Researcher: The target is 3-isopropylmalate dehydratase from Pseudomonas, possibly just one domain of it: MYFARSLALAALVLSTSACTVFVRSAPVSHSKADPVPQDRLLAYQAPAAGLVKVVVTRDEGMNSLGCYVGVQANSTLIGRFAAEETATFYLPAGVVDMTVIQDPQGSGLCGKGFAPGVTTSHLLRADKPYYMRISTGNYRRPRVLETTD

The starting design is a 70-residue minibinder: QPYPYSGNLSPEQERRLAIFETVMDEFERENPGISAKRFNELEKYTYMNFVIKGELSLEEVEAGLEAAVA

Predicted structure:
């Protein structure tokens, strides 16, 4: 009798504990991330004099799990990122606007229902590389933020 | 997953969302040692009480976040 009730209470607690409250989203160092495959790198791949090295890495976590997100630099789609993926781009110096968008090749749930991302502006100086993260926080809109690694 | 979506928020909630995003982005950058679990708890609490319910002022949010890492 009480053993069956204890089992039912444990199952209920486990059910409620599996709710969305504990979805983890956190930055990942580019050195620990997987490279974005070439077929998902779409622009600004070639180094050249005067271009700024920009390393972009998508956060780990459950948000949009199983979907790619698109990243635009000044309205040009440059790559499509899975969680914990990284890629290097060579962008013109000066102000760049970075935007996270729904995967333009996404299907099913990955092709719709994506909340609009936020455009962030970054000043790229020609004298250093930049490290950026695609933040997919639980309650913040997707956006690109500068980071130290 | 629960994710803010501007089409479902009032104009005031949308204004608070933008402020919330700025505050939480800066808080995360300033506290790189915070655990993801602790950060997500603070983010959820702040989102619900500042953006959705509107029961906290910005000053209360800033003071609460500062106290959480003191």
């Amino acid at each position: 009798m009480y053993f069956a009730r204890s089992l039912a209470l444990a199952a209920l607690v486990l059910s409620t504990s599996a709710c969305t409250v504990f979805v983890r989203s956190a930055p990942v160092s580019h050195s620990k991330a997987d490279p974005v495959p070439q077929d998902r790198l779409l622009a600004y791949q070639a180094p050249a004099a005067g271009l700024v090295k920009v390393v972009v890495t998508r956060d780990e976590g459950m948000n949009s799990l199983g979907c790619y997100v698109g990243v635009q630099a000044n309205s040009t789609l440059i790559g499509r990122f899975a969680a914990e993926e990284t890629a290097t781009f060579y962008l013109p110096a000066g102000v760049v606007d970075m935007t996270v968008i729904q995967d333009p090749q996404g299907s099913g749930l990955c092709g719709k229902g994506f909340a609009p991302g936020v455009t962030t502006s970054h000043l790229l100086r020609a004298d250093k590389p930049y490290y950026m993260r695609i933040s997919t926080g639980n309650y913040r809109r997707p956006r690109v933020l500068e980071t130290t690694d | 997953q629960p994710y803010p979506y501007s089409g479902n928020l009032s104009p005031e909630q949308e204004r608070r969302l933008a402020i919330f995003e700025t505050v939480m982005d800066e808080f995360e950058r300033e506290n790189p040692g915070i655990s993801a679990k602790r950060f997500n708890e603070l983010e959820k609490y702040t989102y619900m009480n500042f953006v959705i319910k509107g029961e906290l002022s910005l000053e209360e949010v800033e003071a609460g976040l500062e106290a959480a890492v003191a």

Where does it sit?

Modeller: Its first two helices and its N-terminal loop lie against a target loop bearing Tyr139, Arg140 and Arg141, with the target's Arg133 and Arg143 on nearby strands. All structures and outcomes here come from comparing computed complexes, and none is measured.

Researcher: The first round is E43A. Glu43, in the binder's second helix, rests on target Tyr139 and forms a salt bridge with Arg140. How does that look for binding?

Modeller: Very poor; predicted binding deteriorates sharply, and no reliable pose emerges. Alanine has neither the charge to pair with the arginine nor the length to lie along the tyrosine, so both contacts are probably lost.

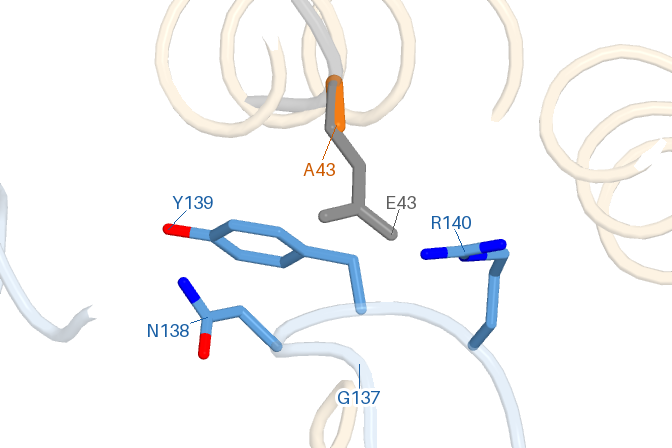
E43A near target Asn138, Tyr139 and Arg140, with the old side chain gray, the new one orange and target residues blue. Dashes in these pictures mark polar contacts in a single prediction; the text counts only contacts that most of the models share.

Researcher: Glu21, in the first helix, touches target Arg140 and Arg141, making both a salt bridge and a backbone hydrogen bond to the latter. What would you anticipate from E21A?

Modeller: A large predicted decline, with the binder's placement uncertain. The carboxylate seems to fix the target loop by both side chain and backbone, which a methyl group cannot do.

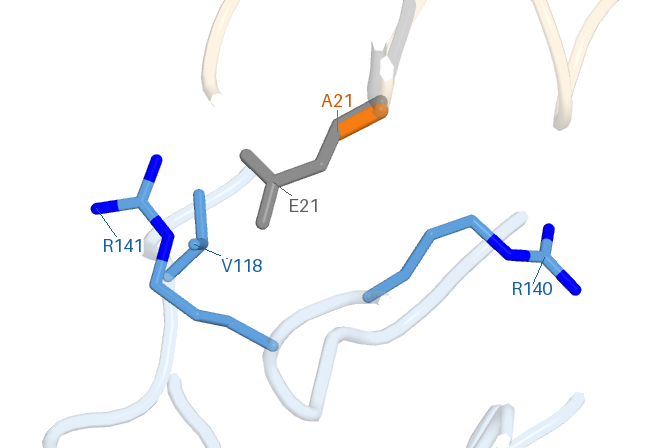
E21A beside target Val118, Arg140 and Arg141.

Researcher: Estimate whether A18E+K44M improves, impairs or maintains binding. Ala18, in the first helix, grazes target Arg141, while Lys44, in the second, lies against Tyr139.

Modeller: It likely maintains it, so the starting design stays. Glu18 still only grazes the arginine, and Met44 keeps the tyrosine contact, plausibly because methionine resembles lysine's hydrocarbon stem.

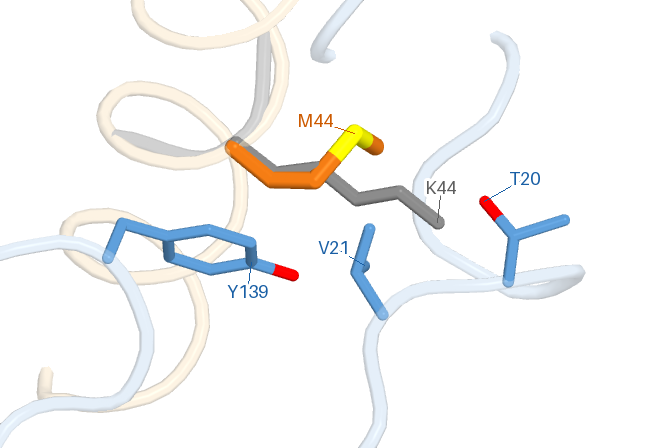
K44M with target Thr20, Val21 and Tyr139.

Researcher: How does L17K+E28Y look? Both are in the first helix, where Leu17 leans on target Arg141 and Glu28 forms salt bridges with Arg133 and Arg140.

Modeller: Very poor; modelled binding falls steeply and the pose is unresolved. Lysine would bring positive charge up to an arginine, and tyrosine cannot make salt bridges. Either could be responsible.

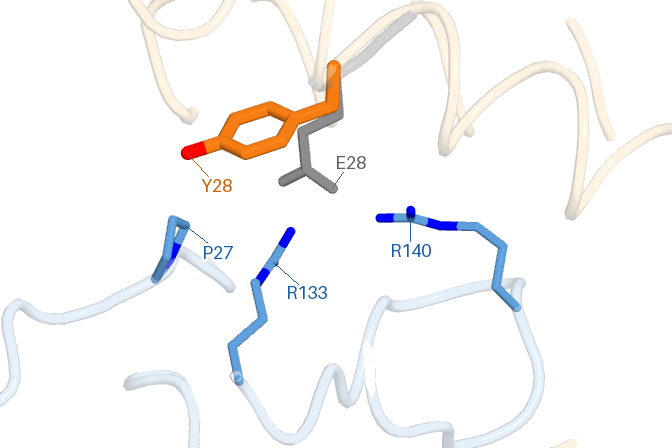
E28Y near target Pro27, Arg133 and Arg140.

Researcher: What would you anticipate from E21N+E43I? It replaces the glutamates paired with target Arg141 and Arg140, respectively.

Modeller: A large decline in predicted binding, without a dependable pose. Asparagine can still hydrogen-bond and isoleucine offers a greasy surface, but neither is charged. That fits the alanine results, though it doesn't separate the two changes.

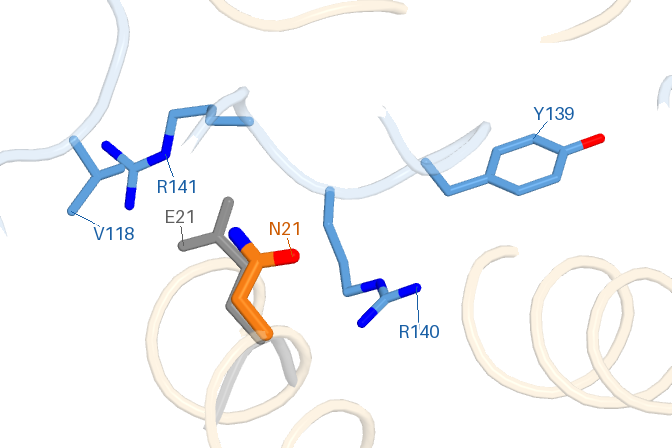
E21N among target Tyr139, Arg140 and Arg141.

Researcher: Estimate the effect of E28A alone, at the glutamate linking target Arg133 and Arg140.

Modeller: It likely impairs binding severely, and the binder finds no settled position. This isolates Glu28, whose charge, shared between the arginines, appears to be a main anchor. Its loss could be enough to explain the L17K+E28Y result.

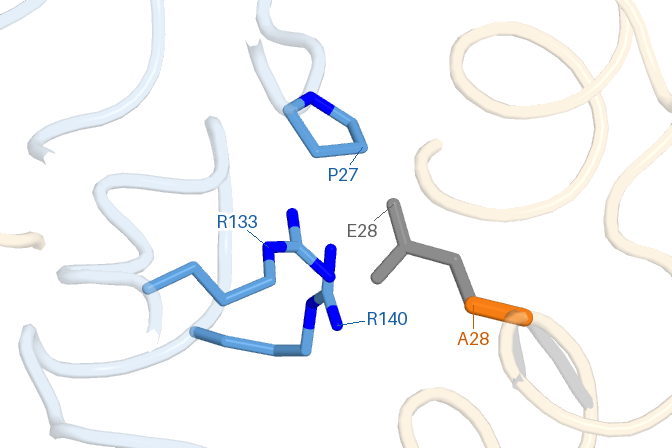
E28A facing target Pro27, Arg133 and Arg140.

Researcher: How does E21D look? It shortens the acid that holds target Arg141 by side chain and backbone.

Modeller: Poor; predicted binding deteriorates, though less than with alanine. Asp21 keeps the salt bridge, the hydrogen bond and the contact with Arg140, but no longer nestles against Arg141. New contacts from binder Met24 to target Arg140 and binder Glu41 to target Thr20 don't compensate. Charge seems to preserve the pose, while glutamate's extra carbon gives the better fit.

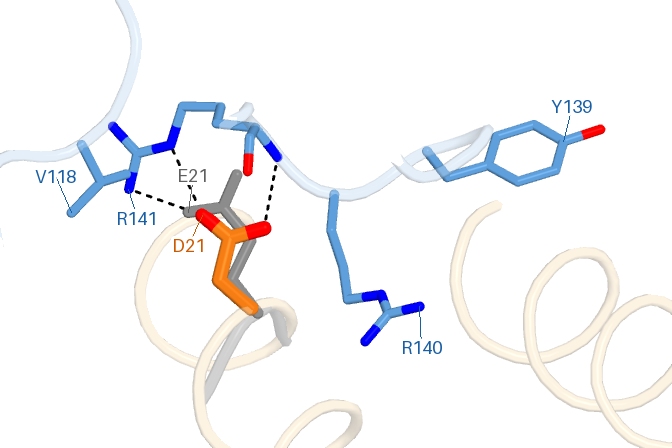
E21D with target Tyr139, Arg140 and Arg141.

Researcher: In the second helix, Ala36 touches target Arg24 and Tyr47 lies against Tyr139. What would you expect from A36Y+Y47W?

Modeller: A steep computed decline, with no trustworthy pose. Both changes add aromatic bulk and might crowd the interface, but I can't assign the loss to either. The starting design is still the best design so far.

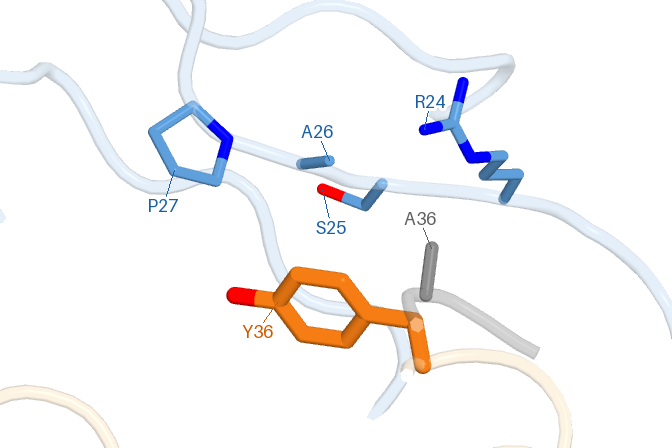
A36Y alongside target Arg24, Ser25, Ala26 and Pro27.

Researcher: Estimate the effect of S6F+E30D. Ser6 is in the binder's N-terminal loop and Glu30 in its first helix, and neither has a steady target contact.

Modeller: It likely improves binding, and this becomes the best design so far. The pose shifts, and Phe6 settles against target Ala115, Tyr139, Arg140 and Arg141, while Asp30 makes no lasting contact. A flat ring suits a surface of tyrosine and arginine side chains, so Phe6 is the plausible contributor, although the changes aren't tested separately.

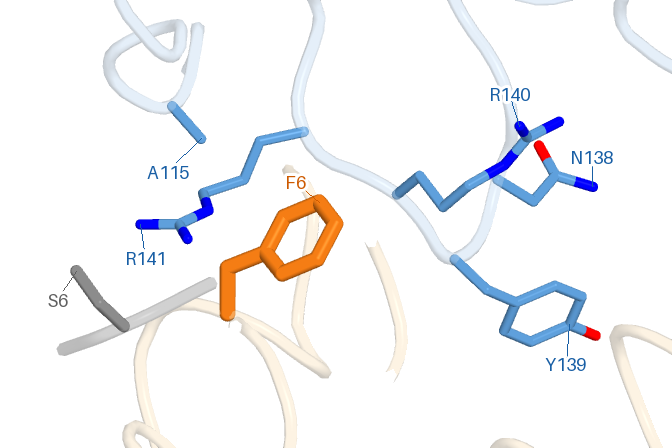
S6F amid target Ala115, Tyr139, Arg140 and Arg141.

Researcher: On that new background, how does E28K+E60D look? Glu28 pairs with target Arg133 and Arg140, and Glu60, in the third helix, just brushes target Arg5.

Modeller: Very poor; predicted binding drops heavily. Asp60 gains a salt bridge to Arg5, but Lys28 loses steady contact and the pose moves. Binder Tyr3 and Phe6 leave target Ala115, and binder Phe20 leaves Arg140. Given E28A, losing the acid at 28 is the likelier cause.

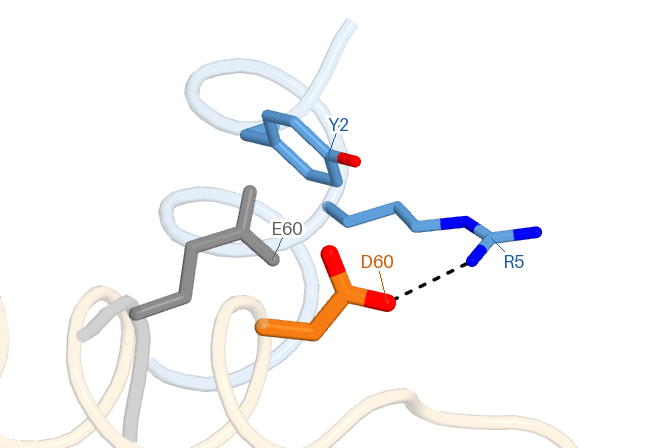
E60D next to target Tyr2 and Arg5.

Researcher: What would you anticipate from E21Y+A63I? Glu21 is the partner of target Arg141, and Ala63, in the third helix, has no regular contact with the target.

Modeller: A large predicted decline, and the placement becomes unreliable. Tyrosine can stack on arginine but cannot balance its charge. Ile63 may contribute, yet every variant with a neutral residue at 21 has fared this way.

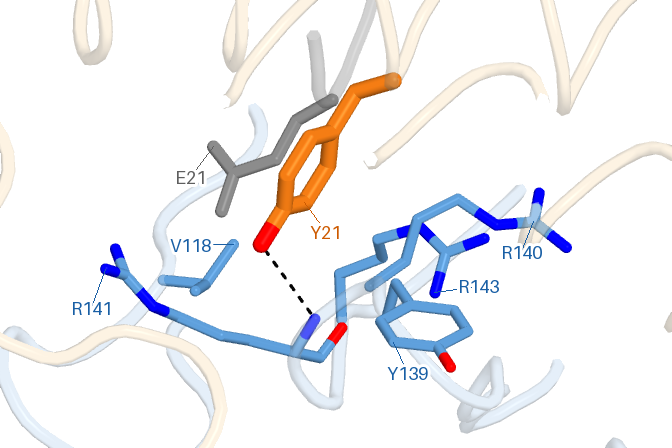
E21Y near target Tyr139, Arg140, Arg141 and Arg143.

Researcher: Phe39, in the second helix, rests against target Arg140. Estimate what F39K does to binding.

Modeller: It likely impairs it. Lys39 puts positive charge close to target Arg133 and Arg140, so a favorable ring contact probably gives way to repulsion. Binder Met24 now touches Arg140 and binder Glu55 gains a backbone hydrogen bond with target Arg5, but these don't make up the loss.

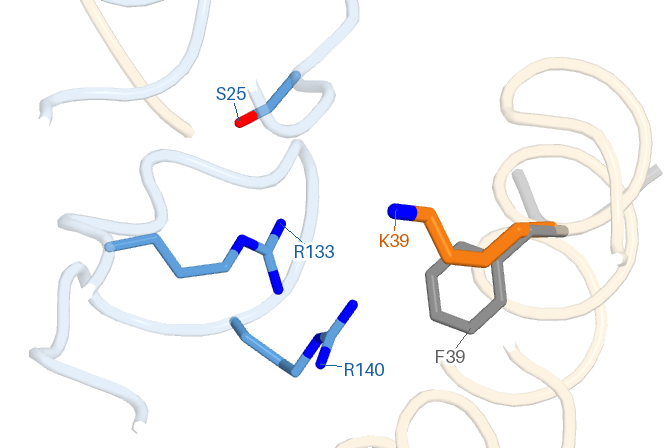
F39K near target Ser25, Arg133 and Arg140.

Researcher: How does A36R look? In the best design so far, Ala36 no longer touches the target consistently.

Modeller: Promising; predicted binding improves, and the change is carried forward. Arg36 reaches target Ala26 and Pro27, and the backbone hydrogen bond between binder Glu55 and target Arg5 appears here too. The new charge is near Arg133 and Arg140, but the added packing apparently outweighs any repulsion. Unlike F39K, this change gives up no existing contact.

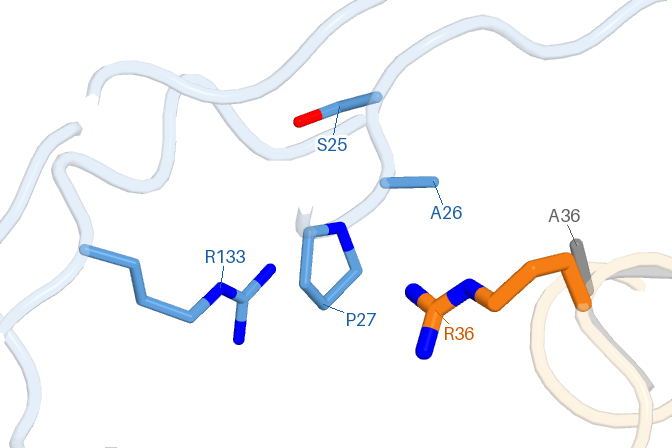
A36R with target Ser25, Ala26, Pro27 and Arg133.

Researcher: With Arg36 in place, what would you expect from F6I+K37S? Phe6 covers target Ala115, Tyr139, Arg140 and Arg141, while Lys37, in the second helix, skims target Ser17.

Modeller: A decline in modelled binding. Ile6 keeps Ala115 and Arg141 but misses Tyr139 and Arg140. Ser37 meets target Thr20, binder Tyr3 picks up Phe114 and Arg141, and binder Arg38 reaches target Val13, all without rescuing it. A branched side chain seems to cover this patch less well than a ring, though Ser37 may share the blame.

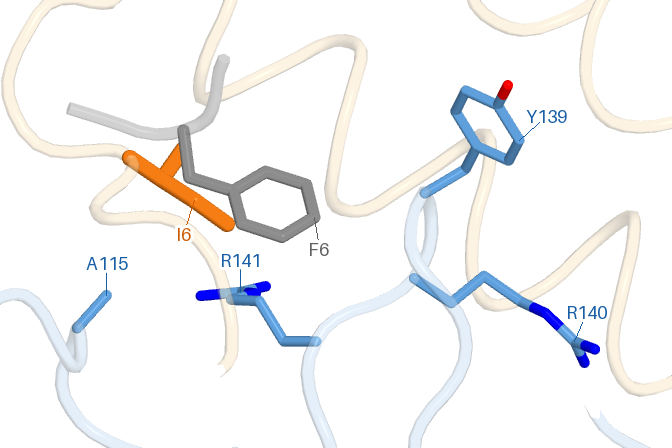
F6I against target Ala115, Tyr139, Arg140 and Arg141.

Researcher: Estimate the effect of K44M by itself, where Lys44 lies along target Tyr139.

Modeller: It likely impairs binding greatly, leaving no convincing pose. The same change was tolerated alongside A18E in the starting design, and the contacts don't explain the difference.

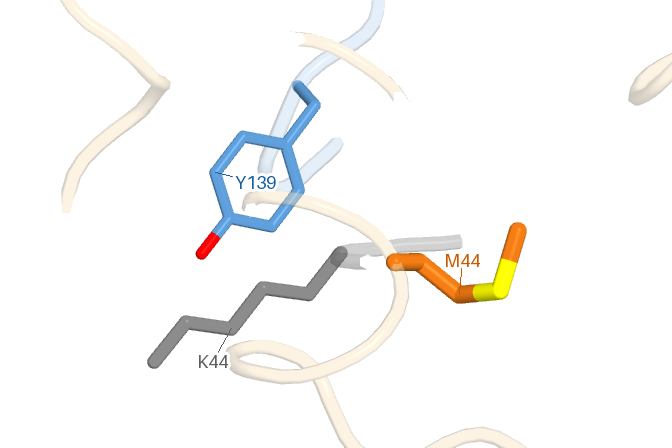
K44M beside target Tyr139.

Researcher: How does K44M+I52E look? Lys44 again starts on target Tyr139, and Ile52, also in the second helix, has no stable target contact.

Modeller: Unremarkable, with predicted binding about level with the best design so far, which stays. Met44 touches target Val21 and Tyr139, Glu52 makes no steady contact, and binder Phe6 slips off Ala115. Added negative charge might suit an arginine-rich site, but no contact accounts for the contrast with K44M alone.

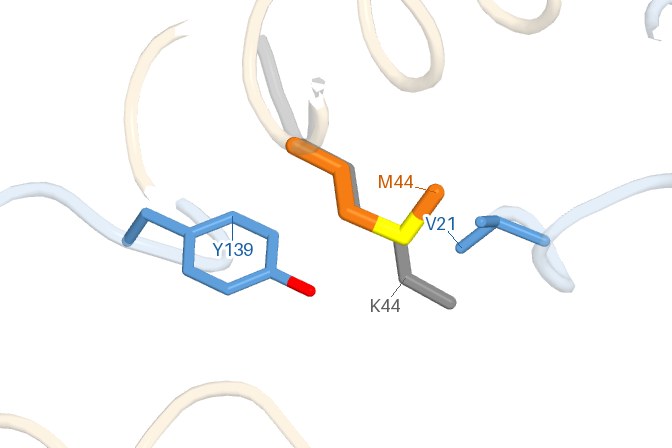
K44M with target Val21 and Tyr139.

Researcher: What would you anticipate from A18D+K44M? Ala18 is at the fringe of target Arg141, and Lys44 is against Tyr139.

Modeller: A predicted decline, although Asp18 forms a salt bridge with Arg141 and Met44 keeps the tyrosine contact. The drop is smaller than for K44M alone, so the aspartate may help, but the pair still trails the design with Lys44.

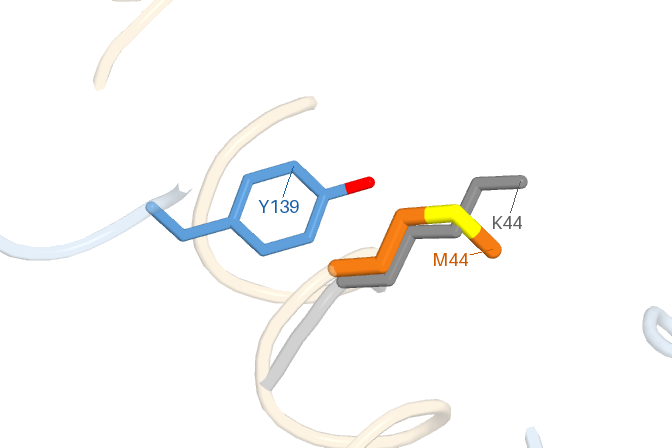
K44M next to target Tyr139.

Researcher: Which design is best overall?

Modeller: The one carrying S6F+E30D+A36R, predicted to bind far better than the start and with a confidently modelled interface: QPYPYFGNLSPEQERRLAIFETVMDEFERDNPGISRKRFNELEKYTYMNFVIKGELSLEEVEAGLEAAVA

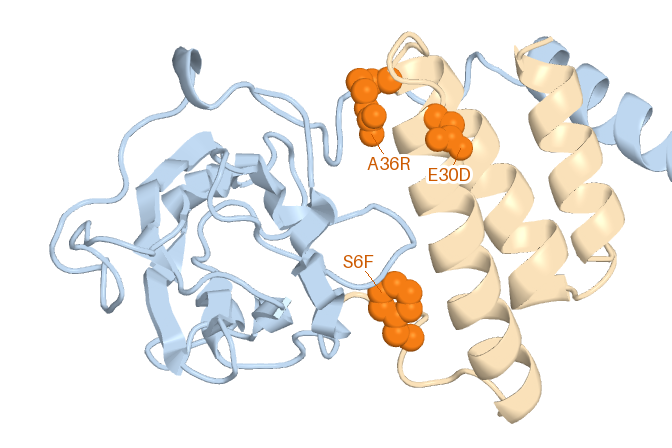
The whole final complex, with the target pale blue, the binder pale orange and the side chains that differ from the start as orange spheres.

Researcher: So what does this target want from a binder?

Modeller: The predictions favor acids facing its arginines: binder Glu21 at Arg141 and Arg143, Glu28 between Arg133 and Arg140, and Glu43 at Arg140. Replacing any one with alanine is very costly, and at 21 even aspartate falls short. Binder Asp25 also pairs with Arg140 and Arg143, though it is never varied.

Around those charges, they favor aromatic rings on the target's Tyr139 to Arg141 loop. Binder Phe39 has the most direct support, Phe6 has support from paired changes, and Phe20 and Tyr47 add contacts in the model. At binder position 36, arginine's long side chain helps, apparently by reaching target Ala26 and Pro27. Lys44 is the safer choice at Tyr139, since methionine is erratic there and never beats it.

They argue against neutralizing or reversing the anchoring acids, putting lysine at 39, and enlarging 36 and 47 together with aromatics. They also warn against assuming that an extra salt bridge at the edge will repay a loss elsewhere.